Mutating a minibinder against a peptidase M12B domain

The target is a protein containing a peptidase M12B domain. Its binding site spans an exposed β-strand edge, a neighbouring helix and nearby loops.

Target sequence: MAPHFDVNVIVVGRDKFSPEKLAQVDGSVAIMKAIFATFGPEVGTVRMYHLSSAQAGRLAIIRNYADAKTLTNLWSVKNDGIDLFVVRQITDPHFTGLSPIGADCSKNRVKGDNPRAPVVAMQELTAETGNAFAHEIGHFLGLRHCEDDPPSCAGTANDFMFASPGPFGGITAAQAAKMKTHCAVKP

The 63-residue binder lays a strand along that edge and rests its helices against the target's helix.

Starting sequence: MKKLTFEKEMTDFDTFIAILPYFLESYPKKSLKEVFELVEEFLKKNNFKKALDFNKEFKEIYL

This is the structural model for those sequences.
Amino acid sequence: MAPHFDVNVIVVGRDKFSPEKLAQVDGSVAIMKAIFATFGPEVGTVRMYHLSSAQAGRLAIIRNYADAKTLTNLWSVKNDGIDLFVVRQITDPHFTGLSPIGADCSKNRVKGDNPRAPVVAMQELTAETGNAFAHEIGHFLGLRHCEDDPPSCAGTANDFMFASPGPFGGITAAQAAKMKTHCAVKP
Amino acid sequence: MKKLTFEKEMTDFDTFIAILPYFLESYPKKSLKEVFELVEEFLKKNNFKKALDFNKEFKEIYL
């Protein structure tokens, strides 16, 4: 069996997504799966969950790290998959997504400045959103940005861990090896 | 107790259906046959074996 991780996609405020945006979530998952299929680890089972805007309250729109931390501490799927929170918007213009780096697999409430799990805002295009899903999971699995760890991305023009990657971002063998050591990755 | 609502486990068919419009939009000047060939290549490269059967079946229907 190839090394893989499962994903729990949690659509936050699902009742506020247009039908087009809901279809885009599914397409973005397919793009994320394709990115990881090159060197792995591979995406295994993807399970779709949601909560309503009434359940999310003001957290249906994420402003910053504090909101992301609160959201990811309040909600989890009780299995060994990575919780990937999908929101309509992160209002801080500096962020498409927010994720811990090398995160704990216990899903216990975190006390630091970072969220417990990835939180990604829908982008205009399916490929942008799918790349963002993969990018934030890359952080969760232990990867830093290429700009902060240049050797990890050596020889790539469009690595998925550049701070602003192009669509269908690539993964290096070094990055794949690092991610495969993470507790969320199963043999 | 706060409870997430489970919706579905994504299947290979869901993956195929989700990605086909993206290829159609990305290659608007290619023929339908050419687009299905690109989707086939994508599905093979990414080891989506059951979706290849769906792609072949859709080709039989629409080509």

All structures and outcomes here are computed, with each change judged from a predicted interface rather than measured. Each design mutates the best binder so far, the working design, and is compared with it.

What happens with Leu4→Ala and Met10→Phe? The binder's Leu4 nestles among target Ile10, Tyr49, Leu51 and Trp75 to Val77, while its Met10 lies against target Asp26, Val29, Val46 and Met48.

Prediction: Computed binding goes up, and this becomes the working design. Ala4 retains only target Tyr49, while Phe10 keeps methionine's partners. Binder Thr15 gains a hydrogen bond to target Lys33, and binder Lys8 loses its salt bridge to target Asp26. The ring may fill its largely hydrophobic patch better, though neither mutation is tested alone.

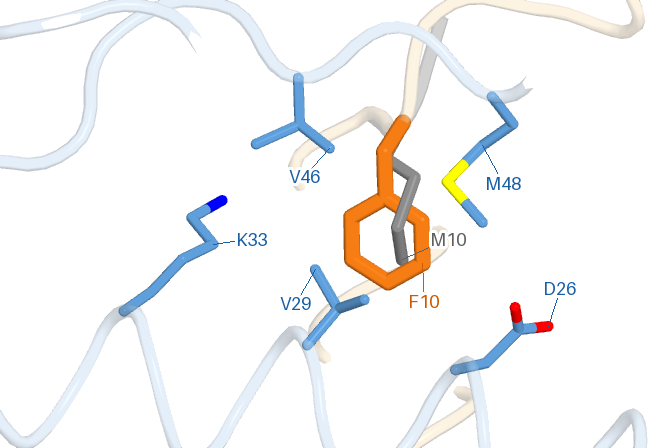
Met10→Phe near target Val29, Val46 and Met48, with the old side chain gray, the new one orange and target residues blue. These views use one predicted model apiece and draw its polar contacts as dashes; the description keeps to bonds found in a majority of the models.

How do Lys2→Trp and Phe10→Met fare? Lys2 touches target Leu74 and Trp75, and Phe10 covers the patch just described.

Prediction: Predicted affinity falls, so both are dropped. Trp2 finds no new partners, and Met10 loses target Asp26. Losing the ring may be responsible, but tryptophan could contribute.

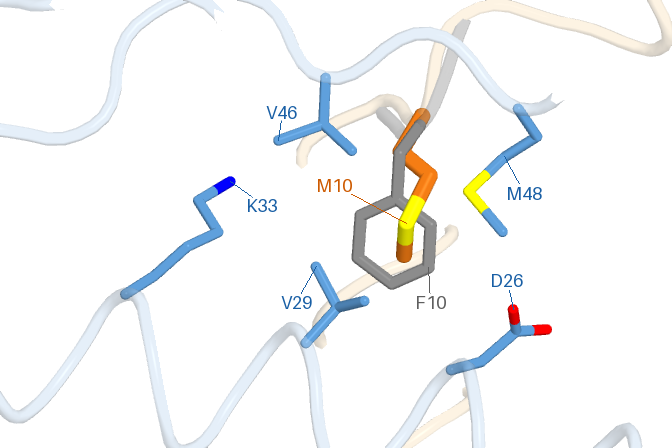
Phe10→Met near target Asp26, Val29 and Met48.

What about Thr15→Leu, in the binder's first helix? The threonine hydrogen-bonds to target Lys33.

Prediction: Computed binding goes up sharply, and the mutation is kept. Leu15 rests against target Ala30 and Lys33, and binder Asn46 now reaches target Ala37. Lysine has a long hydrocarbon stem, and covering it is probably worth more than an exposed hydrogen bond.

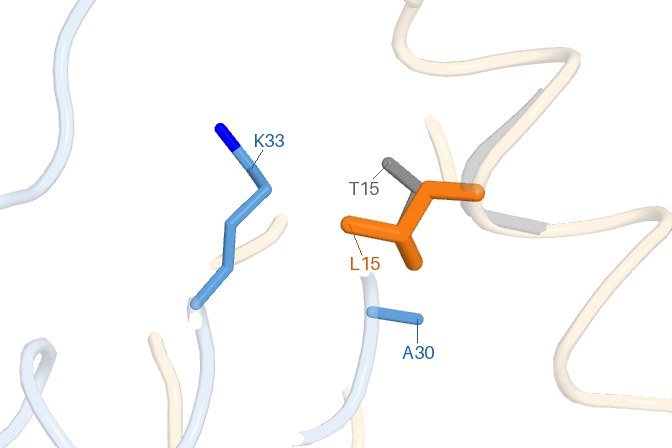
Thr15→Leu beside target Ala30 and Lys33.

What follows from Ala4→Leu, Pro21→Asn and Asn46→Tyr? Ala4 touches target Tyr49, Pro21 has no lasting target contact, and Asn46 meets target Ala34 and Ala37.

Prediction: The combination is predicted to be advantageous, and all three carry forward. Leu4 refills its original pocket, Tyr46 extends to target Thr38, and Asn21 stays off the interface. Binder Leu15 loses target Ala30, and binder Tyr22 loses target Phe168. Fuller packing or removing a proline from a helix could each help; their shares cannot be separated.

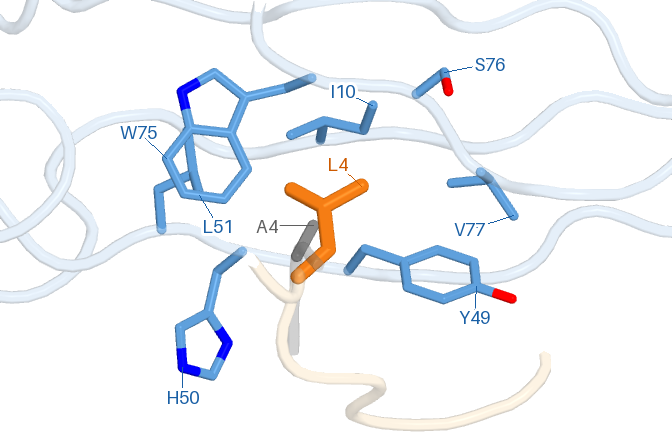
Ala4→Leu among target Ile10, Tyr49, Leu51 and Trp75.

How does the binder take Leu15→Met with Phe48→Val? Both old residues touch target Lys33, and Phe48, in a loop, also touches target Ala34.

Prediction: Predicted affinity falls steeply, and the pair is discarded. Met15 reaches target Ala30 and Lys33, but Val48 makes no consistent contact. Valine's short reach is the likelier cause, though it is not isolated.

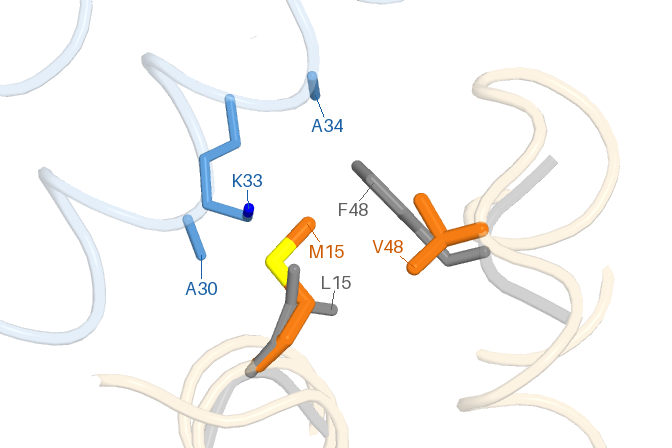
Leu15→Met and Phe48→Val near target Ala30, Lys33 and Ala34.

And Phe48→Asp alone, replacing the ring beside target Lys33 and Ala34?

Prediction: It is predicted to be severely damaging and is set aside. Despite a charge opposite to the lysine's, Asp48 finds no stable partner, and binder Phe10 loses the contact it had acquired with target Lys33. As with valine, the side chain seems too small to cover this surface.

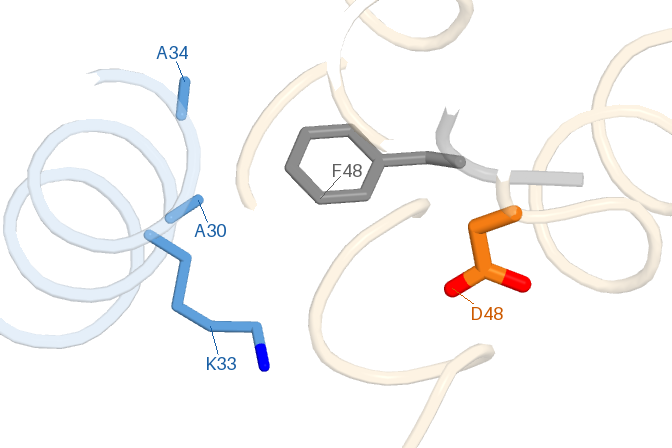
Phe48→Asp near target Lys33 and Ala34.

What do Tyr27→Asn and Lys49→Pro do? Neither binder residue, in a loop and the third helix respectively, keeps regular contact with the target.

Prediction: Both together are predicted to be tolerated, without displacing the working design. The replacements also stay clear of the target, which probably explains the indifference.

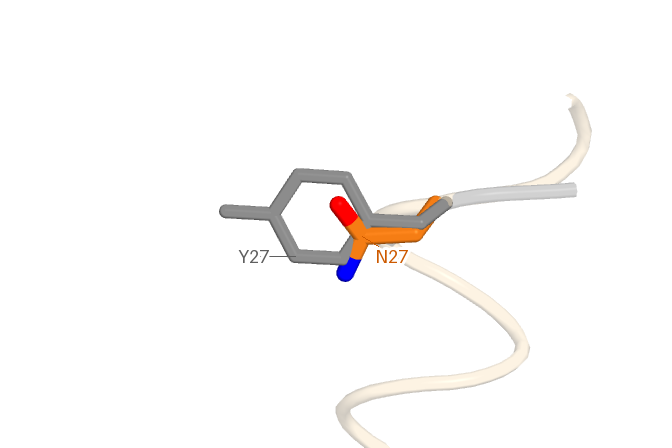
Tyr27→Asn, with no target residue close enough to draw.

What is the effect of Lys8→Leu in the binder's strand? Lys8 lies against target Met48 and hydrogen-bonds to it backbone to backbone.

Prediction: Computed binding goes down markedly, so lysine stays. Leu8 preserves both interactions, and binder Met1 even gains contacts, leaving the drop unexplained by contacts. Positive charge near target Asp26 may matter even without a persistent salt bridge.

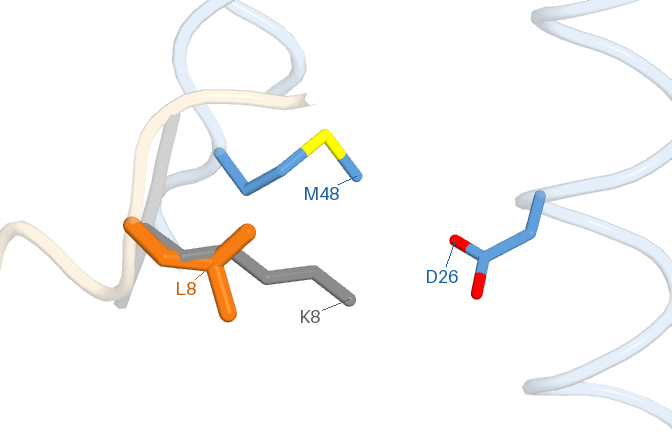
Lys8→Leu near target Asp26 and Met48.

What if the charge is reversed by Lys2→Asp? This loop residue leans on target Trp75.

Prediction: Predicted affinity is about unchanged, and the mutation is not adopted. Asp2 still touches target Trp75, suggesting that this contact depends little on charge.

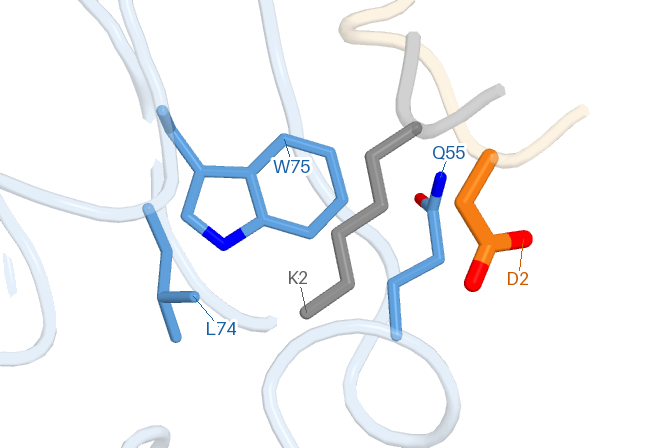
Lys2→Asp near target Leu74 and Trp75.

How does Tyr22→Trp perform? From the first helix, Tyr22 contacts target Ile31, Thr126 and Ala127.

Prediction: The swap is predicted to be tolerated, and tyrosine remains. Trp22 trades target Ala127 for Phe168, so the larger ring apparently shifts the packing without improving it.

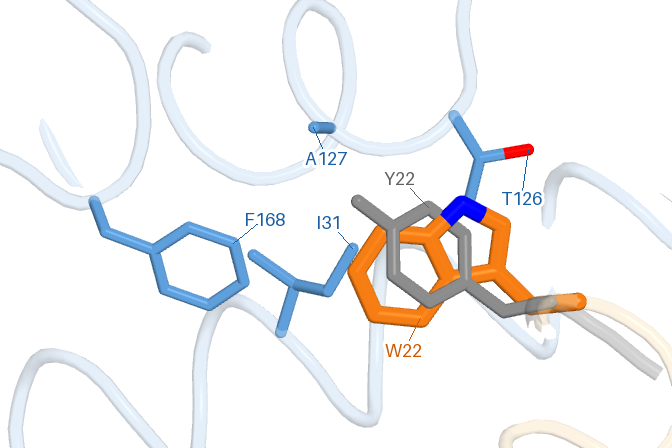
Tyr22→Trp among target Ile31, Thr126, Ala127 and Phe168.

What comes of Leu4→Gln with Tyr22→Arg? Leu4 occupies the pocket by target Ile10 and Trp75, and Tyr22 sits against target Ile31, Thr126 and Ala127.

Prediction: Predicted affinity falls heavily, and neither is kept. The binder cannot be placed reliably, so new contacts are unknown. Polar groups may suit these largely nonpolar spots poorly, but either mutation could be responsible.

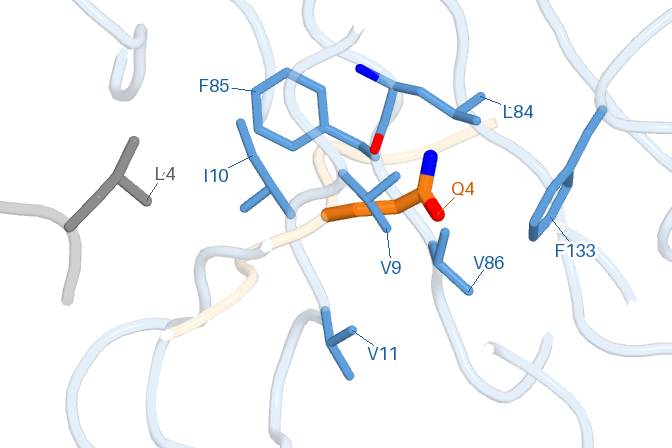
Leu4→Gln, laid onto the working design's pose, with target residues including Val9, Ile10 and Val11.

What about Lys3→Gly, Lys8→Leu and Glu9→Val together? Lys3 makes a backbone hydrogen bond to target Gln55, Lys8 pairs with target Met48, and Glu9 touches target Thr45.

Prediction: The set is predicted to be strongly damaging and is abandoned. The modelled placement is too uncertain to read contacts from. Lys8→Leu was costly alone and may suffice to explain this.

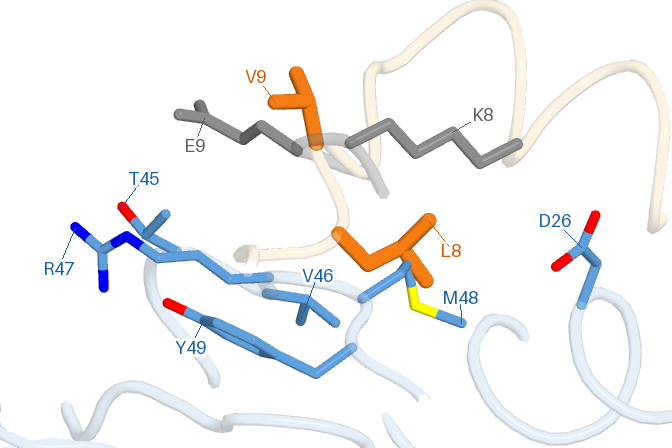
Lys8→Leu and Glu9→Val, laid onto the working design's pose, near target Asp26, Thr45 and Met48.

Does Glu9→Asp matter, shortening the side chain that touches target Thr45?

Prediction: Computed binding holds roughly level, and Glu9 stays. Asp9 only grazes target Val46 and Arg47, so the threonine contact seems to contribute little.

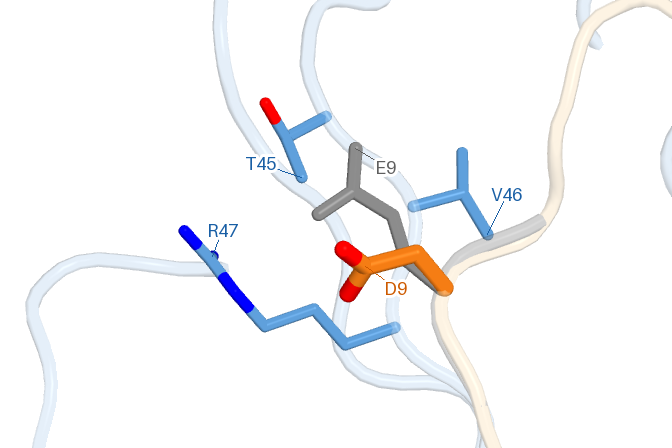
Glu9→Asp near target Thr45, Val46 and Arg47.

How do Thr5→Ile and Glu60→Lys turn out? Thr5 rests on target His50 and shares a backbone hydrogen bond with it, while Glu60 has no settled target partner.

Prediction: Predicted affinity hardly moves, and the working design stands. Ile5 preserves both interactions, plausibly because it too is β-branched and suits a strand. Lys60 remains out of contact.

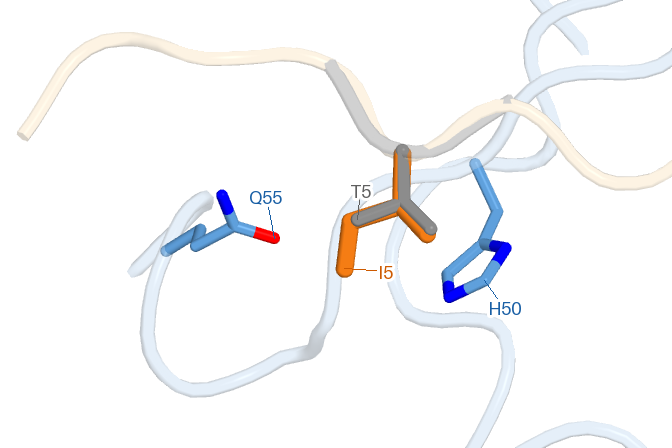
Thr5→Ile near target His50 and Gln55.

What results from Lys3→Ser and Tyr46→Leu? Lys3 has its backbone bond to target Gln55, and Tyr46, in the second helix, spans target Ala34, Ala37 and Thr38.

Prediction: Computed binding goes down a long way, and both are dropped. Ser3 keeps the bond, but Leu46 reaches only target Ala34, and binder Phe48 loses its contacts. A new salt bridge from binder Glu9 to target Arg47 does not compensate. Weakened packing along the target helix is the probable cause, though serine's share is unknown.

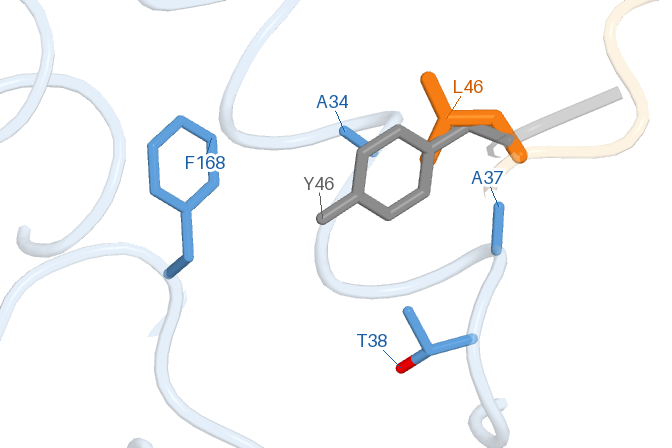
Tyr46→Leu near target Ala34, Ala37 and Thr38.

What happens with Thr5→Ile, Phe10→Met and Tyr46→Asn? Thr5 pairs with target His50, Phe10 touches target Asp26, Val29, Lys33, Val46 and Met48, and Tyr46 covers target Ala34, Ala37 and Thr38.

Prediction: A large fall in predicted affinity leaves the working design in place. Ile5 keeps its contacts, Met10 loses target Asp26 and Lys33, and Asn46 retains only target Ala34. Since Ile5 was tolerated earlier, suspicion falls on one or both missing rings.

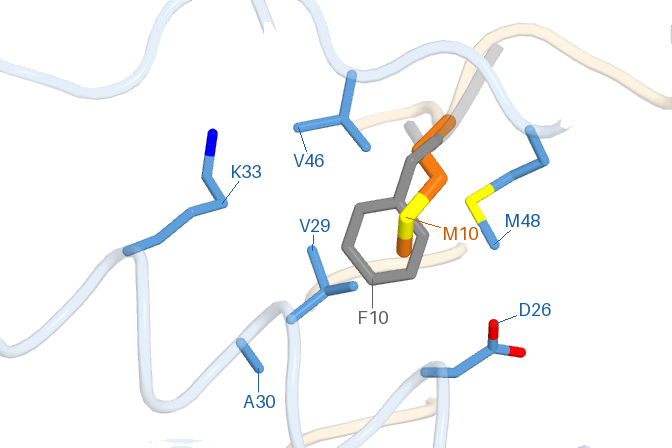
Phe10→Met near target Asp26, Val29, Lys33 and Met48.

And Lys2→Phe with Phe10→Ile? Lys2 touches target Trp75, while Phe10 bridges the target's strand and helix.

Prediction: The pair is predicted to be very damaging and is not kept. Phe2 still meets target Trp75. Ile10 holds target Val46 and Met48 but loses the helix residues Asp26, Val29 and Lys33. Isoleucine is probably too short to bridge them, though an effect of Phe2 cannot be excluded.

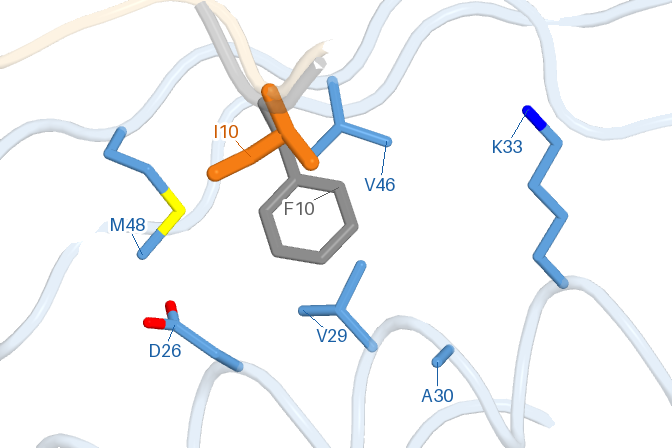
Phe10→Ile near target Val29, Lys33, Val46 and Met48.

The best design overall is the fourth, carrying Met10→Phe, Thr15→Leu, Pro21→Asn and Asn46→Tyr, with Leu4 restored. Its predicted affinity is far above the start's, and its interface is modelled with confidence.

Final sequence: MKKLTFEKEFTDFDLFIAILNYFLESYPKKSLKEVFELVEEFLKKYNFKKALDFNKEFKEIYL

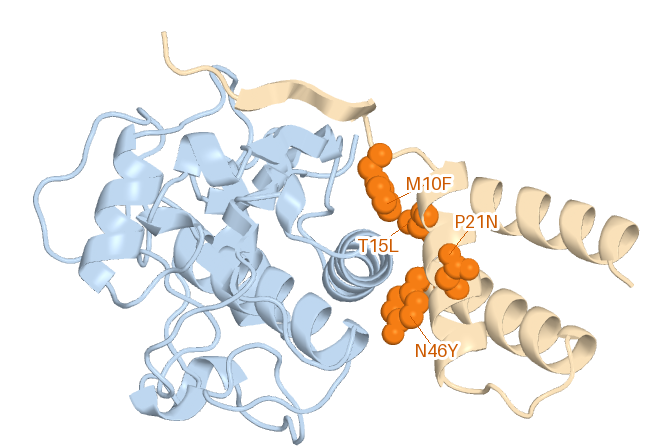
The final complex, with the target pale blue, the binder pale orange and side chains that differ from the start as orange spheres.

The predictions favor a binder strand paired by its backbone with target Val46, Met48 and His50, backed by broad hydrophobic cover of the target helix. Single mutations support leucine at binder position 15 and phenylalanine at 48, both against target Lys33, and lysine over leucine at 8. Combined mutations point less firmly to phenylalanine at 10, bridging strand and helix, and tyrosine at 46, over target Ala34, Ala37 and Thr38. Leucine fills the pocket at 4, although an improved design carried alanine there, and either tyrosine or tryptophan serves at 22.

Binder positions 2, 5, 9, 27, 49 and 60 each accept at least one substitution with little computed effect. The predictions disfavor smaller side chains at 10, 46 and 48, leucine at 8, and glutamine at 4 combined with arginine at 22.